# A nanobody against the acidic helices of ribosomal protein uL5

How do you grip a surface crowded with carboxylates? Acidic side chains are comfortable in water, so a binder that covers them must offer hydrogen bonds or opposite charge in return. That is the problem on this face of large ribosomal subunit protein uL5 from Methanobrevibacter smithii.

Target sequence: MNPMNEVQISKATVSIGVGEAGEKLSRAITLLEQMFDQTPVKTFSKVTNPEFGIRKRQPIACKLTLRGEKADKAIEMVLEGINKNIKPTQFDAQGNLSFGIKEHIDIPGMKYNPDIGIFGMNVSVTFEKPGYRIAKRRIQQKKVPAKHRISKEETMKYMEDNFNVNYVTE

Starting nanobody: QVQLVESGGGLVQAGGSLRLSCAASGSTSNIGVMGWYRQAPGKQRELVAAIGRFGSTKYADSVKGRFTLSRDNAKNTVYLQMNSLKPEDTAVYYCNVRKGGSYWGQGTQVTVSS

This is the structural model for those sequences.
Amino acid sequence: MNPMNEVQISKATVSIGVGEAGEKLSRAITLLEQMFDQTPVKTFSKVTNPEFGIRKRQPIACKLTLRGEKADKAIEMVLEGINKNIKPTQFDAQGNLSFGIKEHIDIPGMKYNPDIGIFGMNVSVTFEKPGYRIAKRRIQQKKVPAKHRISKEETMKYMEDNFNVNYVTE
Amino acid sequence: QVQLVESGGGLVQAGGSLRLSCAASGSTSNIGVMGWYRQAPGKQRELVAAIGRFGSTKYADSVKGRFTLSRDNAKNTVYLQMNSLKPEDTAVYYCNVRKGGSYWGQGTQVTVSS
């Protein structure tokens, strides 16, 4: 079952941390909608900020969860903004990847829009094997046979082979 | 199994142009990175250009602005347009394709005369 053992992307999560509610958050949401053609959801503070008098959970960030072709395009788009340079330490023990850019205008083709402003964003890439997804759906035991678990080495090879990334050291 | 057919090499004078092609056949679904490497006599094989499955390109510094890589996913074919050729570009050019493993063409000679 070689195709069932091959790593593939399950989803990409794109997020912008704004740190405040209001118009700045609305602009971040607009940016993500324009870039990725999907409406993001708001995410909320779990802590109060006494300096600003914020005592309740308020929306301070937004995120998108992208699948399929949208995920692939989003990953490639943001990678272009960092010249496809990825550190091996950005992969976790489960093989998932996190990276980001400080300013979205670093992405080739992005133009500064004063009505939106400038935002950084983070991308989290979640990987899977088709056999793992089928086993999870059927069994509900959350056990994955050892040969179906995803290693960091496998996802690093996937990113190199499909997204043409460069691995750099600190 | 992927089979690669290269074409377009040959002899050209400095300043001239060549277009290399590499067509993949066989098990060609979901082909990853496609590209070209070259090896001059007495030198190590080096990357010339690569294009990702989703369209991004990468070029060696020595060829930027002169070489253009493109791919036609419907034909599983990668093209290298080589302009403003220099004698230093003389090498055997190898097509490389990634699909679960690495596949190489037989190589095509490019010779740039002064």

Numbering runs sequentially along each chain, with no antibody scheme. Every structure and binding outcome here is computed rather than measured.

The target presents D72, E76, E80, D161, N162 and F163 on helices, with K84, N164 and N166 in nearby loops. The nanobody meets them through its binding loops, CDR1, CDR2 and CDR3. Each variant changes the nanobody and is compared with the template, the best design so far.

## CDR2 and the helical face

Problem: Can you tell me whether F54S, in CDR2, improves or worsens predicted binding?

Solution: It worsens it greatly. The binder's F54 rests against target D72 and F163, while the serine variant cannot be placed reliably. Serine is probably too small and polar to cover the aromatic ring of F163.

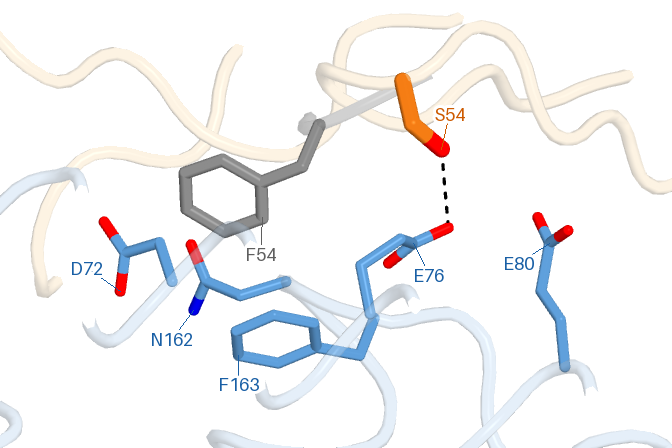
F54S near target D72, E76 and F163, with the old side chain gray, the new one orange and target residues blue. Throughout, dashed lines are the polar contacts of just the one model drawn; some don't hold up in repeat predictions, and the text doesn't count them.

Problem: Tag the CDR2 variant I51F/S56T with one of: better, worse, tie.

Solution: Worse, by prediction. I51 only grazes target N164, but S56 hydrogen-bonds to K84 and, through its backbone, to E76. The variant's position is uncertain. Threonine keeps the hydroxyl, so added bulk at either position may be responsible.

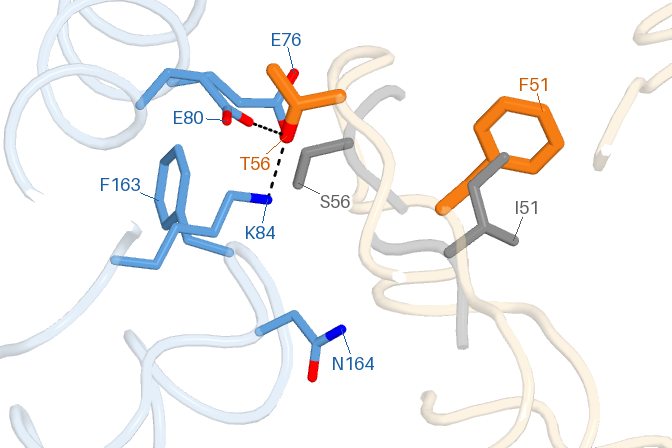
I51F/S56T with target E76, K84 and N164.

Problem: Explain how V33H/S56R, spanning CDR1 and CDR2, changes binding.

Solution: It erodes predicted binding. V33 lies against target D161, N162 and N164, with a backbone-to-backbone hydrogen bond to D161. No dependable pose survives the changes. Histidine may fit poorly there, or arginine may put unwelcome positive charge beside target K84.

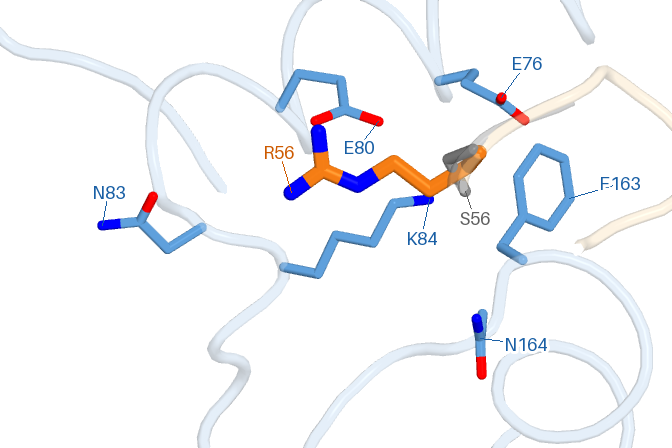
S56R laid onto the template's pose, near target E76, E80 and K84.

## Where CDR1 meets CDR2

Problem: Does V33I/G52T, in CDR1 and CDR2, improve or worsen predicted binding?

Solution: It improves it greatly and becomes the template. I33 keeps valine's contacts. Where G52 merely brushed target N162 and N164, T52 hydrogen-bonds to E76 and nestles against E76 and F163. Binder S56 gains a bond to E80, while R53 loses its backbone bond to N162 and K58 lets go of N164 and N166. Threonine's hydroxyl and methyl seem suited to an acid beside a ring, though neither change is tested alone.

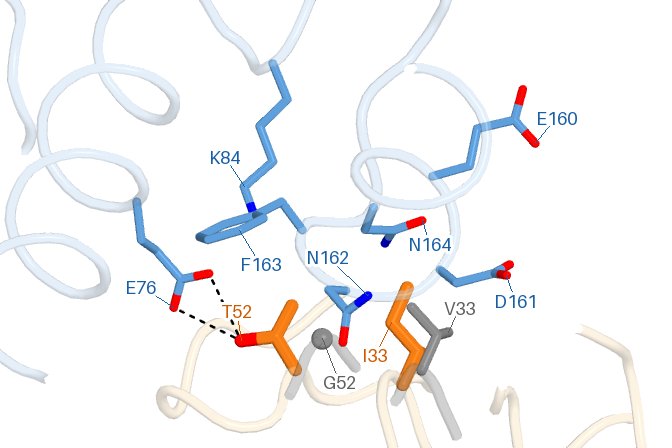
V33I/G52T among target E76, D161, N162, F163 and N164.

Problem: Is the CDR2 variant R53W better, worse or a tie?

Solution: Far worse, in the prediction. R53 still has a hydrogen bond to target N162, and with tryptophan no convincing complex emerges. A rigid, neutral ring is probably a poor substitute for a flexible, positive donor on this acidic face.

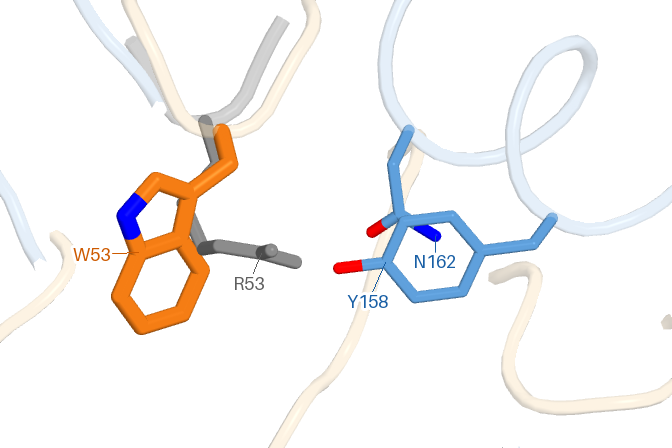
R53W beside target Y158 and N162.

Problem: How does N30R/F54L, in CDR1 and CDR2, change binding?

Solution: It boosts predicted binding and becomes the template. Position 30 stays peripheral, swapping a light touch on target N162 for one on Y158. F54 lay against D72, E76 and F163; L54 lies against D72, K73 and E76. Binder R53 trades its N162 bond for a salt bridge to D72, and K58 regains N166. That charge pairing may help, but the credit cannot be divided between the changes.

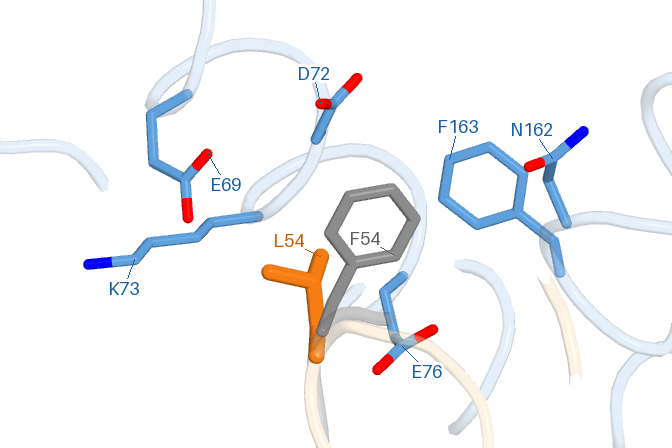
F54L with target D72, K73, E76 and F163.

## The polar side chains of CDR2

Problem: Can you tell me whether S56Y improves or worsens predicted binding?

Solution: It worsens it sharply. Tyrosine leans on target E76 and E80 but loses serine's hydrogen bonds to E76, E80 and K84. Binder L54 also leaves E76 and K58 leaves N166, although R53 recovers N162. The long ring presumably carries its hydroxyl beyond the partners that serine reaches.

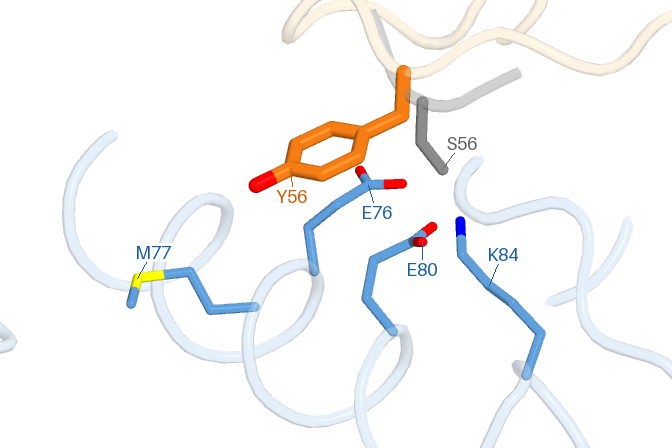
S56Y with target E76, E80 and K84.

Problem: Tag G32T/R53Q, in CDR1 and CDR2, as better, worse or tie.

Solution: Predicted worse. T32 hydrogen-bonds to target N162, which glycine hardly reached, but Q53 gives up arginine's salt bridges to E69 and D72 and rests on K73. The nanobody shifts: its R30 reaches G68 and pairs with D72, and L54 meets M77, while I33 loses D161 and T52 loses F163. The new contacts apparently fail to repay the old ones.

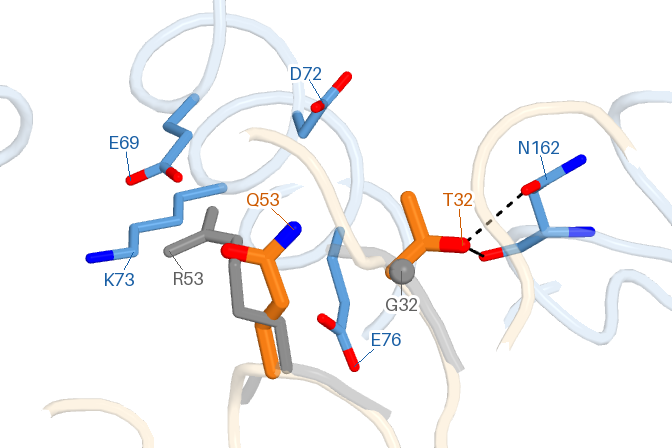
G32T/R53Q with the old binder laid onto the new pose, near target E69, D72, K73 and N162.

Problem: Briefly, what does K58Y, further along CDR2, do to binding?

Solution: It erodes predicted binding severely. K58 hydrogen-bonds to target N166, and the tyrosine variant has no trustworthy placement. That bond alone hardly explains the drop, since V33I/G52T improves while losing it. Ring bulk or lost positive charge may matter.

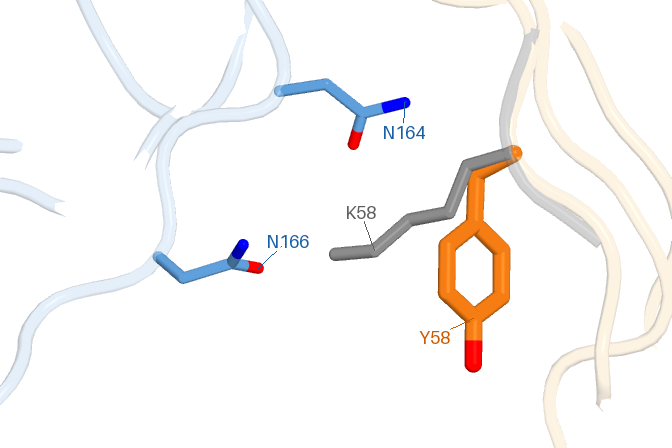
K58Y laid onto the template's pose, beside target N164 and N166.

## Around target E76 and D161

Problem: Does I33S/T52H, in CDR1 and CDR2, improve or worsen predicted binding?

Solution: It worsens it greatly. The template's I33 covers target D161, N162 and N164, while T52 links E76 and F163; the variant finds no reliable seat. Serine offers less surface and histidine needs more room, so either could be the cause.

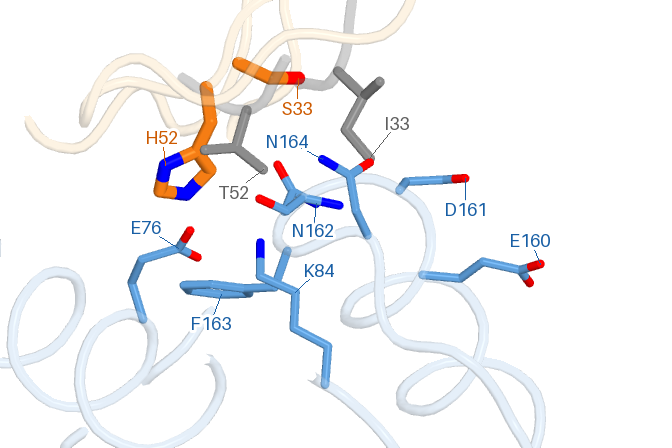
I33S/T52H among target E76, D161, F163 and N164.

Problem: Better, worse or tie for I33Y/R53S, in the same loops?

Solution: Predicted far worse, with the pose left in doubt. Tyrosine may crowd the spot where I33 bonds to the backbone of target D161. Serine, meanwhile, cannot reproduce R53's salt bridges to E69 and D72. The effects cannot be separated.

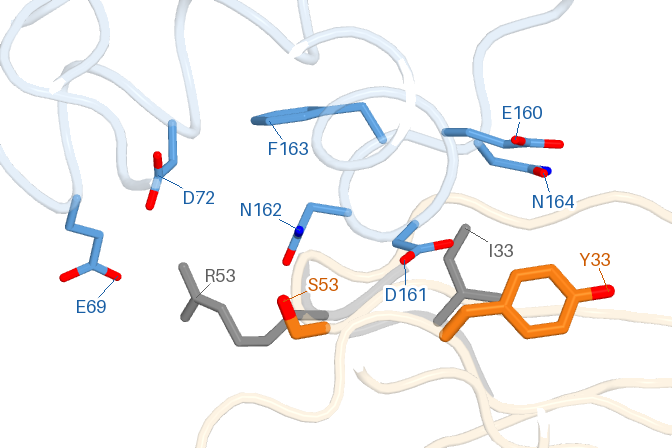
I33Y/R53S with target E69, D72, D161 and N162.

Problem: Explain briefly how S56D, in CDR2, changes binding.

Solution: It erodes predicted binding heavily, leaving no credible pose. Aspartate might pair with target K84, but it would also face E76 and E80. Serine's hydroxyl can both donate and accept hydrogen bonds, whereas a carboxylate likely repels these acids.

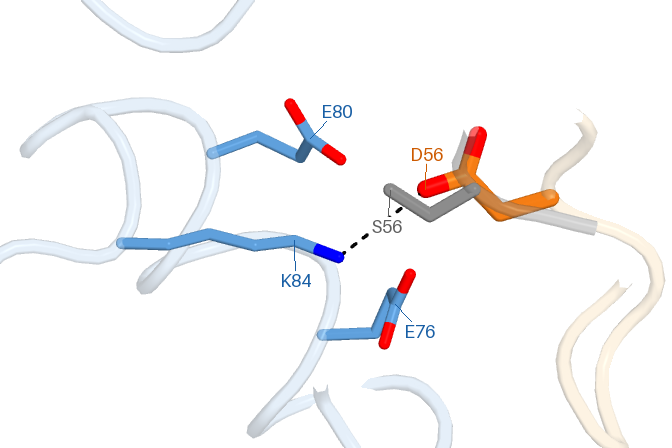
S56D facing target E76, E80 and K84.

## The tip of CDR2

Problem: Can you tell me whether L54M improves or worsens predicted binding?

Solution: It improves it, and the variant becomes the template. Methionine keeps leucine's contacts with target D72, K73 and E76 and adds F163. Binder R53 regains its N162 bond, while K58 loses N166. A flexible, unbranched chain plausibly reaches the ring without leaving the neighboring helix.

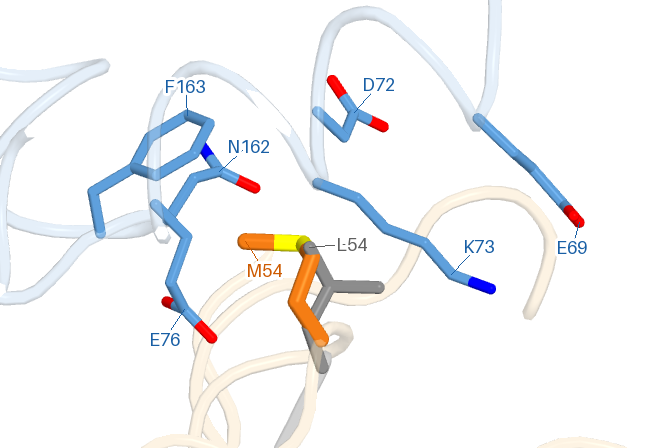
L54M with target D72, K73, E76 and F163.

Problem: Tag G32T/M54K, in CDR1 and CDR2, with one of: better, worse, tie.

Solution: Far worse, as modelled, and its placement is uncertain. G32 only skims target D161 and N162, while M54 lies across D72, K73, E76 and F163. Despite the nearby acids, lysine may bury its charge beside F163 and K73. G32T also appears in an earlier setback, so it could share the blame.

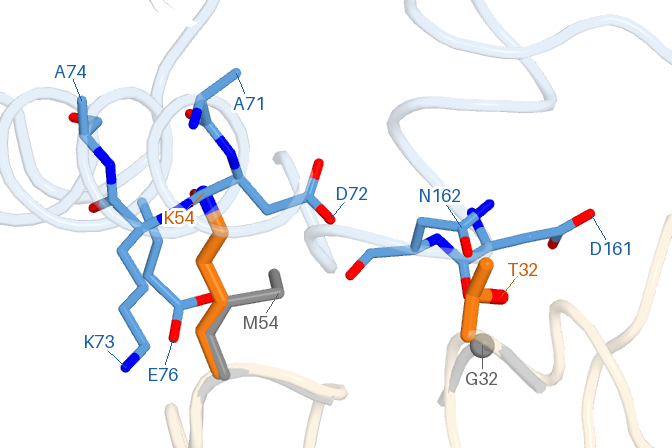
G32T/M54K laid onto the template's pose, near target D72, K73, E76 and N162.

Problem: How does R53N change binding?

Solution: It erodes predicted binding greatly. R53 forms a salt bridge with target D72 and a hydrogen bond with N162, whereas N53 holds no lasting contact. Binder M54 also loses F163, and R98 in CDR3 ends up near the like charge of target K157. Asparagine seems to lack the necessary reach and charge.

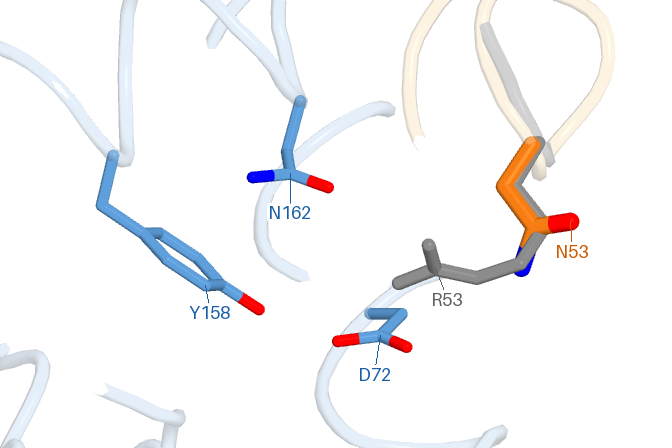
R53N with target D72, Y158 and N162.

## What this target wants

The best design carries N30R/V33I/G52T/F54M. It is predicted to bind far better than the start, with a confidently modelled interface.

Final sequence: QVQLVESGGGLVQAGGSLRLSCAASGSTSRIGIMGWYRQAPGKQRELVAAITRMGSTKYADSVKGRFTLSRDNAKNTVYLQMNSLKPEDTAVYYCNVRKGGSYWGQGTQVTVSS

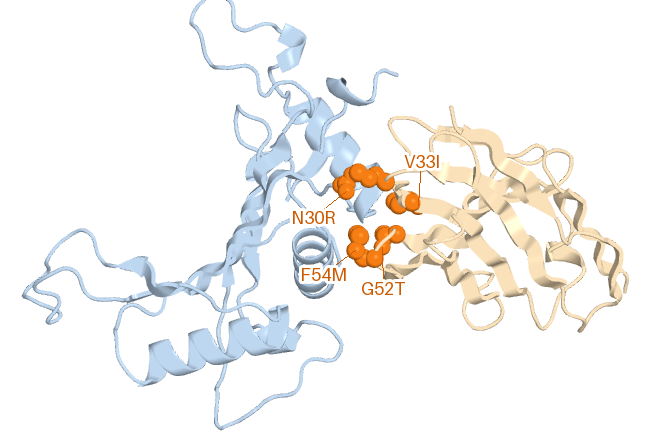
The final complex, with the target pale blue, the binder pale orange and side chains that differ from the start as orange spheres.

The predictions favor nonpolar contact framed by well-placed polar groups. On the binder, that means a branched aliphatic residue at 33, against target D161, N162 and N164, and a flexible hydrophobic one at 54, where methionine reaches F163. Small hydroxyl residues suit the acidic helix: T52 bonds to target E76, and S56 to E76, E80 and K84. Arginine at 53 pairs with target D72, and R98, never varied, pairs with D161.

The predictions argue against replacing R53, putting serine at 54, tyrosine or aspartate at 56, or tyrosine at 58. Rings at 33, 51 and 52, serine at 33, threonine at 32 or 56, and positive charge at 54 or 56 also fare poorly, though only in paired changes. Even on this acidic surface, a positive side chain appears useful only where it fits.